Designing a minibinder for a Burkholderia Fic family protein

The target is a Fic family protein from Burkholderia, possibly a single domain of it: MFVGLTAKGCEYFAGNFRGSQGCLVGYNLLSPSNTTLAADVEGAMVAFAEQVNADWDGFEARGGEAAIGDGDDLLRWIDVALERMVTFLAIHPYANGNGHISRFLILCYLGAAGCYPESWPIDKRPPDPYIDAIVLYRNGFADDLRELVLKHINGEI

The starting binder is: GKEEEEESEEREELFQEFFKELFELIKEFLKELEEVKDEKRNGGRGESKAKFRRILYKIFKRFTKRFRRFLREFLRRVFQ

Backbone model:
Amino acid sequence: MFVGLTAKGCEYFAGNFRGSQGCLVGYNLLSPSNTTLAADVEGAMVAFAEQVNADWDGFEARGGEAAIGDGDDLLRWIDVALERMVTFLAIHPYANGNGHISRFLILCYLGAAGCYPESWPIDKRPPDPYIDAIVLYRNGFADDLRELVLKHINGEI
Amino acid sequence: GKEEEEESEEREELFQEFFKELFELIKEFLKELEEVKDEKRNGGRGESKAKFRRILYKIFKRFTKRFRRFLREFLRRVFQ
């Protein structure tokens, strides 16, 4: 979606919050800045950042990676990560690049727990059932998205 | 009025800076991952999978720390 806005590898720099004045200048969007939408996004992003930071402060206070004693501990941390990923996508703060950021976020949470799934994508939107799993998660059915992440962790994908 | 406009402009600049810095972090992370993948493909018979897993571990840990520090600094600036 940032195609034609910046040079290769620089498209992420042109992303502004949806409806912000910077989007109009850098991208010549058809819709002018919507101050109400921008204000809603900004407050949501502050709250999101506070929650992410609190997650990791709590994780470290419990002993971090060393305190993950079993699979249930890991699953609880993964569930936190999924909640933040889906929350970020629901905020959808940028015109483009939200998928890349959400997938990077997952890797950060997994990395904190010592998990390094090489197959988890950042650059490319995963094929189905990825989107379906996110939609299901938004509707209160977390199993498919959780299983998808676990398959990447276990090397099954 | 004037004060509300200045506050809104400062917050917008803060969020624009946050976005740019976050994407720089992601870009650097992707670059390092690609370098490891290239080295893995170009490695001879003498290189083991364990070597590349240790390299990935260090990369993930480093970028996780950077991302956390980035978020703490962002929140500090928002609430100053």

All structures and effects described here are computed, not measured by experiment.

1. The first candidate is R72K, in the binder's second helix, where the arginine forms a salt bridge with the target's D57. The mutation is predicted to be neutral for affinity. Lysine makes the same salt bridge, which suggests that either long, positively charged side chain can serve here. The starting sequence remains the working design.

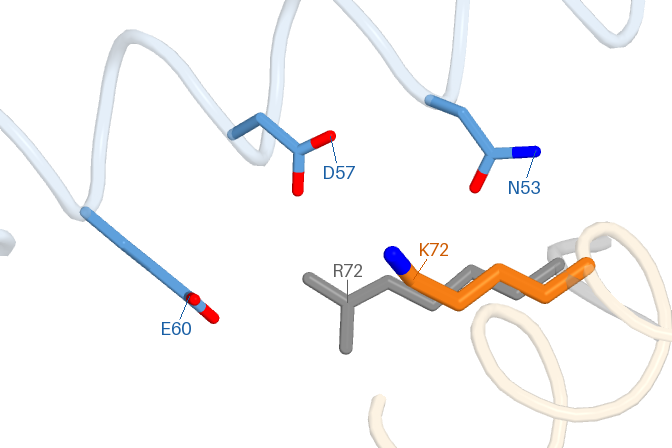
R72K near the target's N53, D57 and E60, with the old side chain in gray, the new one in orange and target residues in blue. Throughout, dashed lines are the polar contacts of just the one model drawn; only those that persist from model to model count as bonds in the text.

2. L71V changes the neighboring leucine, which rests against the target's V52. With this mutation, the binder's predicted hold on the target tightens greatly. Valine touches both A49 and V52, and the binder's R68 gains a hydrogen bond to the target's N53, although the salt bridge from binder K40 to target E118 disappears. The shorter hydrophobic side chain probably lets the two helices fit together more closely. L71V joins the working design.

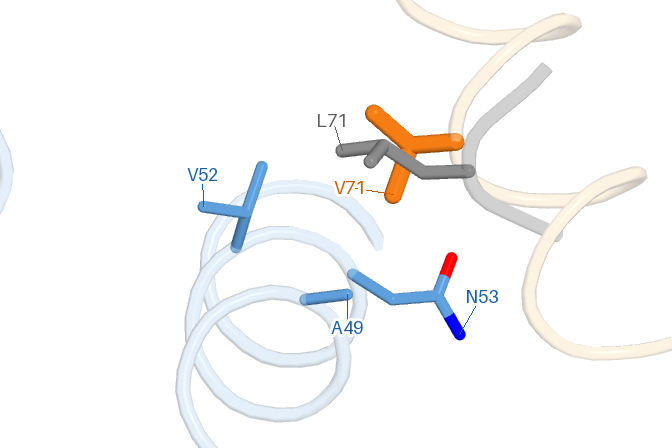
L71V beside the target's A49, V52 and N53.

3. F67L replaces a second-helix phenylalanine nestled among the target's W56, F104, L105 and C108. The variant shows much poorer predicted binding. Leucine keeps F104 and C108 but loses W56 and L105, and the binder's L22 slips off F104. This pocket seems to need the reach and flat face of a ring, so F67 stays.

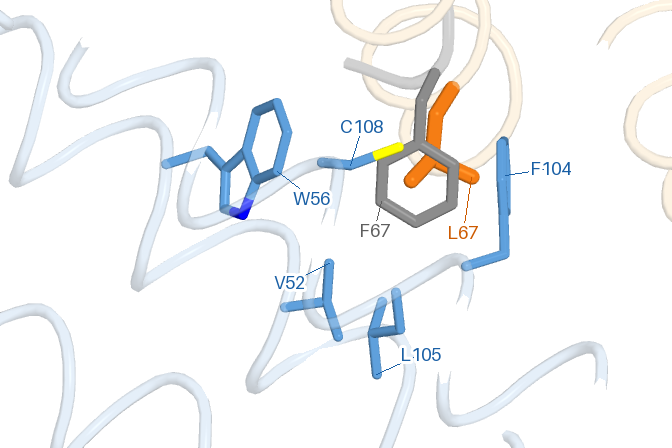
F67L among the target's V52, W56, F104, L105 and C108.

4. L30G+V71S alters both helices. The binder's L30 lies against the target's I122, and its V71 against A49 and V52. Compared with the working design, this candidate loses heavily on predicted affinity. No reliable bound arrangement emerges. Glycine removes a side chain and tends to destabilize helices, while serine puts a polar group on a greasy patch. Either could be responsible, and neither is kept.

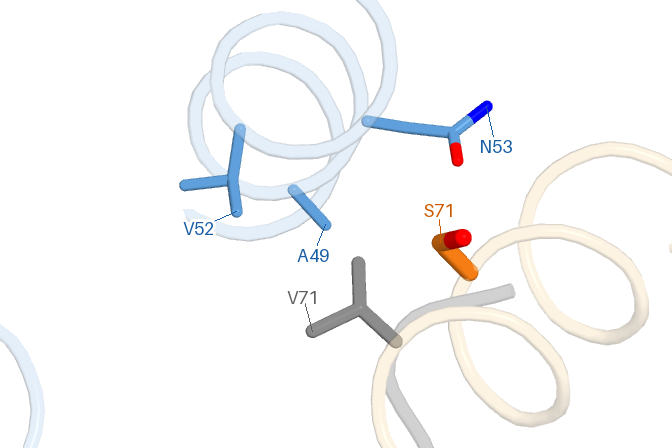
V71S near the target's A49, V52 and N53, with the variant superimposed on the earlier design's pose.

5. V78A sits near the end of the second helix, where valine meets the target's V46. It is expected to weaken the complex considerably. Alanine only grazes V46, and the hydrogen bond to the target's N53 passes from the binder's R68 to R72. A methyl group is probably too short to cover this hydrophobic spot, and the working design keeps V78.

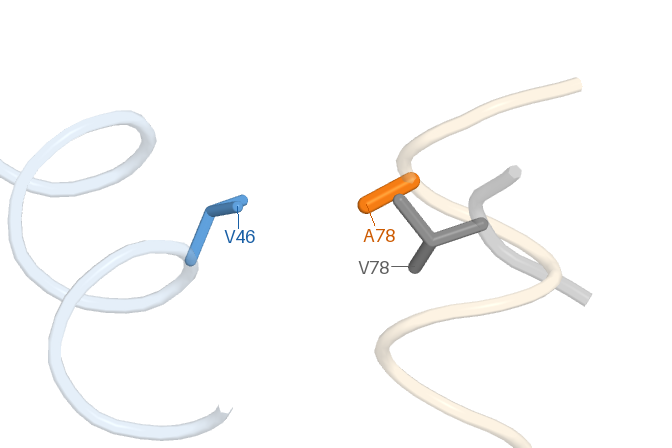
V78A opposite the target's V46.

6. E12Q removes a charge from the first helix, at a glutamate that just brushes the target's S20 and E42. In the modelled complex, the change is affinity-neutral. Glutamine makes only a glancing contact with E42, so the charge at this peripheral position appears to matter little. The mutation is not carried forward.

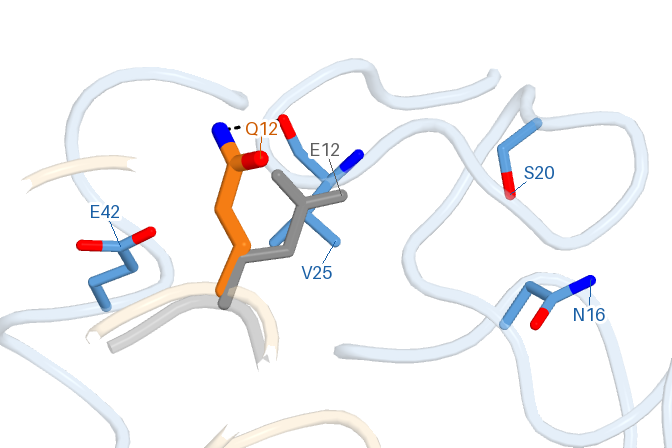
E12Q with the target's N16, S20, V25 and E42.

7. F74L swaps out a second-helix phenylalanine that lies over the target's A49. With leucine here, the binder's hold is predicted to loosen sharply. The candidate has no dependable placement on the target, so there are no new contacts to explain the result. The ring may cover the surface around the small alanine better, or help support the binder's own fold. F74 stays.

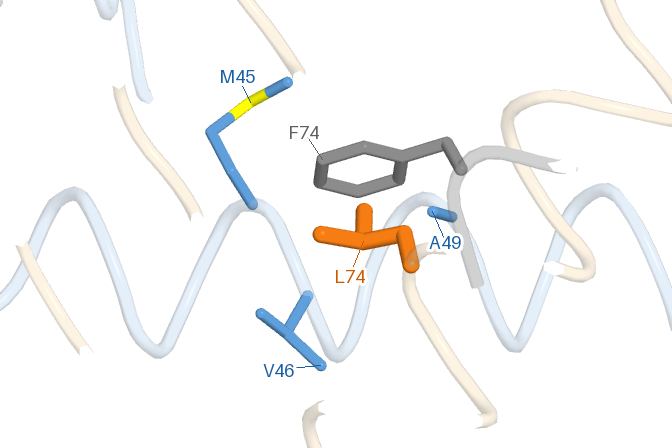
F74L near the target's M45, V46 and A49, with the variant superimposed on the earlier design's pose.

8. F79Y adds a hydroxyl to a ring at the tip of the second helix, where it touches the target's V46 and E50. Predicted binding is essentially unchanged. Tyrosine stays against E50 and hydrogen-bonds to it, but gives up V46. Elsewhere, binder F18 picks up target M45, and binder R68 loses its bond to target N53. The gains and losses may cancel, and the working design retains F79.

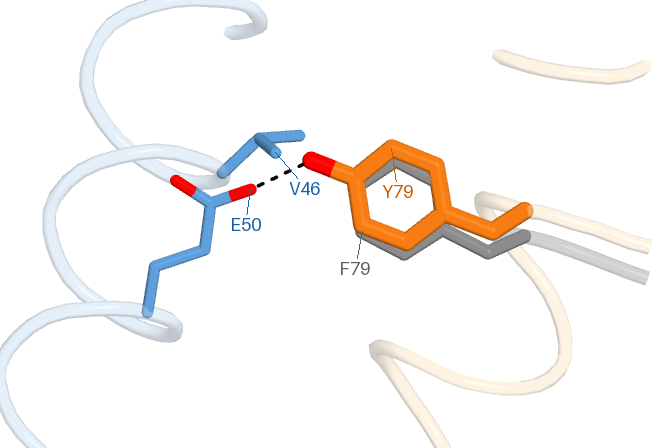
F79Y beside the target's V46 and E50.

9. L25Y+L30F puts aromatic rings in place of two first-helix leucines, L25 against the target's F104 and L30 against its I122. The candidate loses to the working design by a wide margin on predicted affinity. Its position on the target becomes uncertain. One or both rings may be too bulky for the space, but the pair cannot tell us which. Both leucines remain.

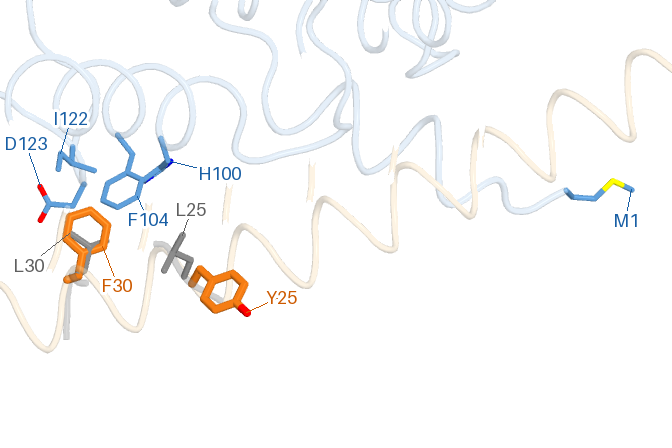
L25Y+L30F with the target's M1, H100, F104, I122 and D123.

10. F63Y+T64S changes adjacent residues in the second helix. F63 hardly reaches the target's C108, while T64 sits against W56, C108, G111 and A112. The pair is expected to strengthen the complex. Y63 remains marginal, but S64 hydrogen-bonds to the backbone of C108 and A112 while staying against C108 and G111. Farther away, binder F15 gains a backbone hydrogen bond with target Y94, binder F23 meets target H100, and the K40 salt bridge to target E118 returns. Serine's small size may let its hydroxyl approach the target backbone, though neither mutation is tested alone. Both enter the working design.

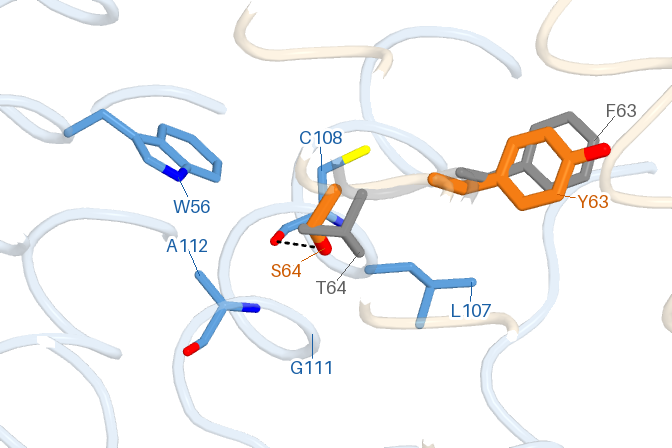
F63Y+T64S near the target's W56, L107, C108, G111 and A112.

11. F15S+F19R replaces two rings on successive turns of the first helix. F15 touches the target's F17, E42 and M45 and has the backbone hydrogen bond with Y94, while F19 meets the target's G15, Y94 and I101. The combination is predicted to reduce affinity greatly. The model finds no convincing bound pose, plausibly because polar side chains leave this largely hydrophobic patch poorly covered. The candidate is set aside.

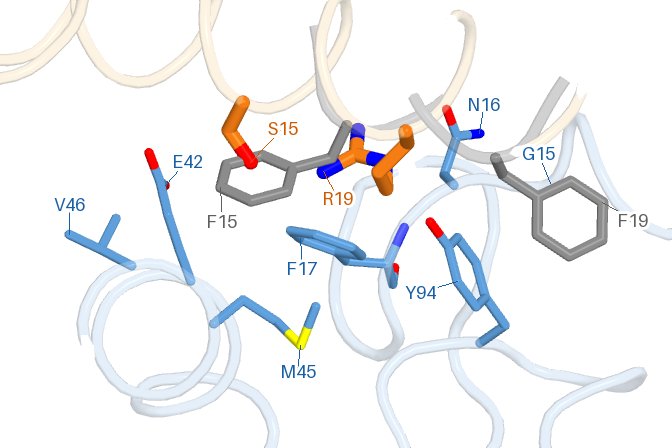
F15S+F19R with the target's G15, N16, F17, E42, M45, V46 and Y94.

12. Q16N shortens a first-helix glutamine that leans on the target's N16 and F17. With this mutation, the binder's grip is predicted to hold about steady. The new asparagine touches the target's G15 and hydrogen-bonds to the backbone of G15 and F17, and binder R11 gains contact with target E42. Hydrogen bonds at an interface edge may do little more than replace bonds to water. Q16 stays.

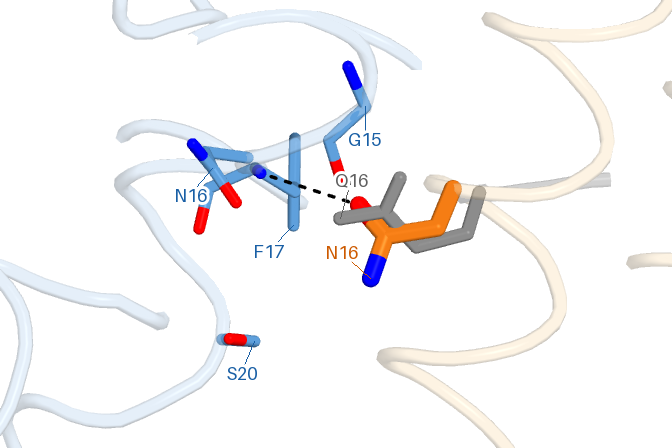
The binder's Q16N beside the target's G15, N16, F17 and S20.

13. F15S+L75V combines the loss of the ring that meets the target's F17, E42 and M45 with a shortening of second-helix L75, which touches the target's A49, E50 and N53. The variant shows poorer predicted binding. S15 hydrogen-bonds to E42, and V75 keeps A49 and N53 but not E50. The first helix appears to shift: its F19 trades the target's G15 and I101 for M45, and its L22 also leaves I101. The new polar contact may not make up for the lost packing. Neither mutation is adopted.

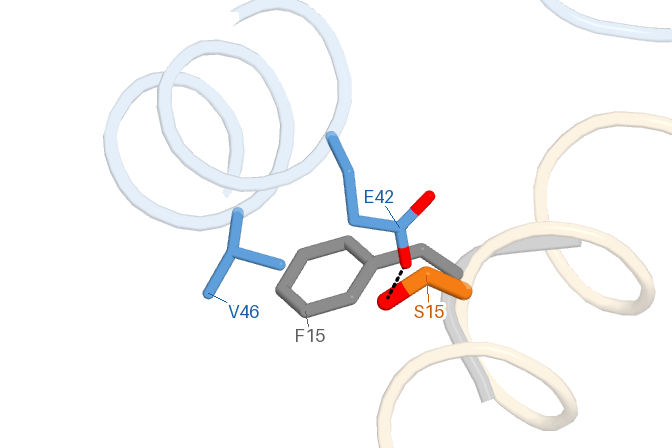
F15S near the target's E42 and V46, with the old binder superimposed on the new pose.

14. F15S now comes alone, again removing the ring from the target's F17, E42 and M45. Against the working design, it loses by a large margin on predicted affinity. Serine makes no lasting contact, binder F23 leaves target H100, and binder R72 loses its salt bridge to target D57. This points to the F15 ring as an anchor, and it is retained. The drop is milder with L75V present, perhaps because of that candidate's shifted pose, but the contacts do not settle why.

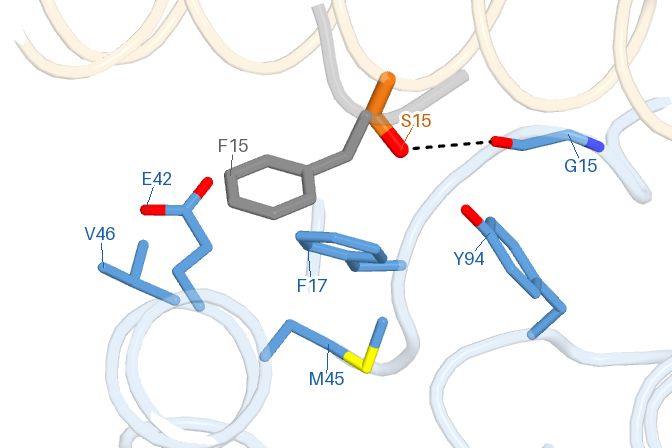
F15S with the target's G15, F17, E42, M45, V46 and Y94.

15. F19R, on its own, replaces the ring that lies against the target's G15, Y94 and I101. It is expected to weaken the complex. Arginine keeps only Y94. The binder's F23 trades the target's H100 for Y94, its L22 loses F104, and its F15 loses the backbone hydrogen bond. Arginine can lie along an aromatic ring, but is probably a poor partner for the nonpolar I101. The working design keeps F19.

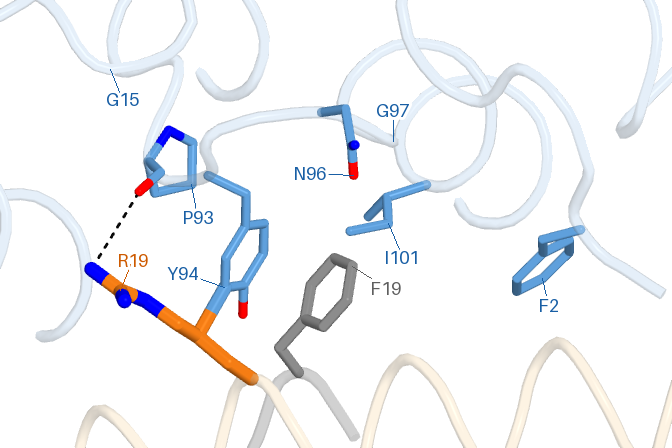
F19R among the target's F2, G15, P93, Y94, N96, G97 and I101.

16. S8K+F60A pairs a first-helix serine that has no persistent target contact with a second-helix ring surrounded by the target's L107, G111, Y116 and P117. The change is predicted to be strongly affinity-reducing. K8 stays clear of the target, and A60 reaches only Y116. The binder's F15 gains the target's V46 but loses its bond with Y94, and its F23 leaves H100. An emptied pocket at position 60 is the likelier cause, although F60A is not isolated. Both mutations are dropped.

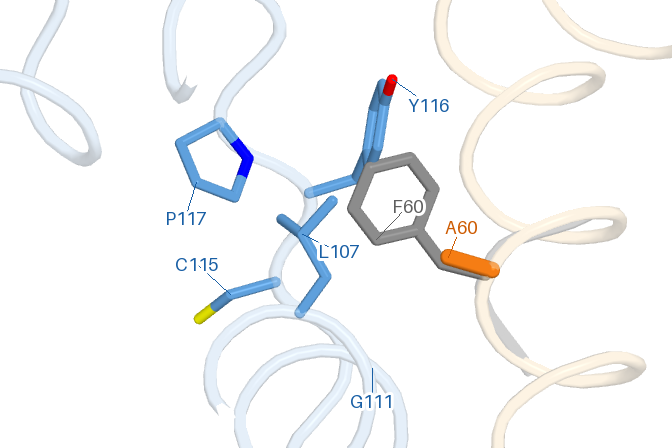
F60A with the target's L107, G111, C115, Y116 and P117.

17. R53K changes a second-helix arginine that lies against the target's Y116. The binder's predicted hold stays about the same. Lysine rests on the same ring, suggesting that the hydrocarbon stem the two residues share is enough for this contact. The working design is unchanged.

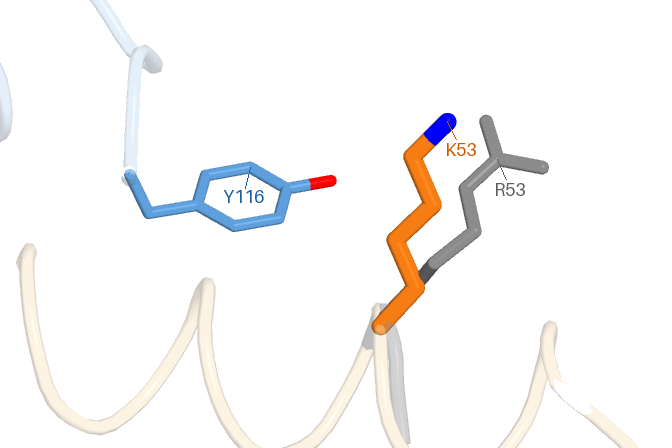
R53K beside the target's Y116.

18. F15K+F60A replaces a ring in each helix: F15, against the target's F17, E42 and M45, and F60, against its L107, G111, Y116 and P117. The variant shows far poorer predicted binding. K15 keeps F17 and forms a salt bridge with E42 but leaves M45, while A60 again touches only Y116. The binder's L22, F23 and K61 also lose contacts. The salt bridge seems unable to offset the lost packing, though the blame cannot be divided between the mutations. Neither is kept.

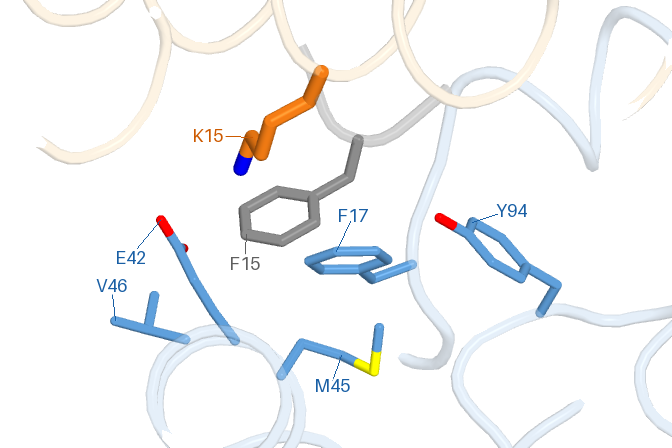
F15K with the target's F17, E42, M45, V46 and Y94.

The best design is candidate 10, which carries F63Y+T64S+L71V. It is predicted to bind far better than the starting binder, with a confidently modelled interface. Its sequence is: GKEEEEESEEREELFQEFFKELFELIKEFLKELEEVKDEKRNGGRGESKAKFRRILYKIFKRYSKRFRRFVREFLRRVFQ

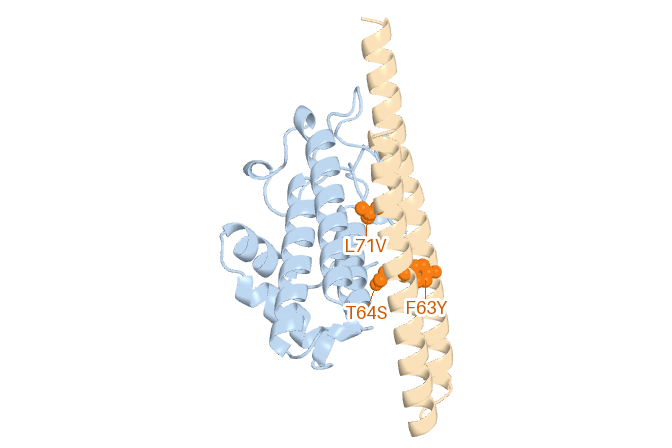
The final complex, with the target in pale blue, the binder in pale orange and side chains that differ from the start as orange spheres.

For this target, the predictions favor two helices presenting a broad hydrophobic face. Phenylalanine is preferred at binder position 15, against the target's F17 and M45; at 19, against Y94 and I101; at 67, in the pocket around W56 and F104; and at 74, over A49. The ring at 60, between the target's L107 and Y116, also looks important, although it is only changed in pairs. The binder's L22, F23, L25, I26, F29 and L30 extend this face across the target's I101, F104 and I122, but their individual contributions are untested.

Size matters in both directions. Facing the target's V46-to-V52 stretch, valine is favored over leucine at binder position 71 and over alanine at 78. Serine at 64, introduced together with Y63, appears well suited to hydrogen bonding with the target backbone at C108 and A112.

The edges are more forgiving. Arginine and lysine fare alike at binder positions 53 and 72, and conservative changes at 12, 16 and 79 make little predicted difference, even when they add hydrogen bonds. The predictions argue against shrinking the anchoring rings, trading hydrophobic packing for polar or charged groups, and enlarging L25 and L30 together.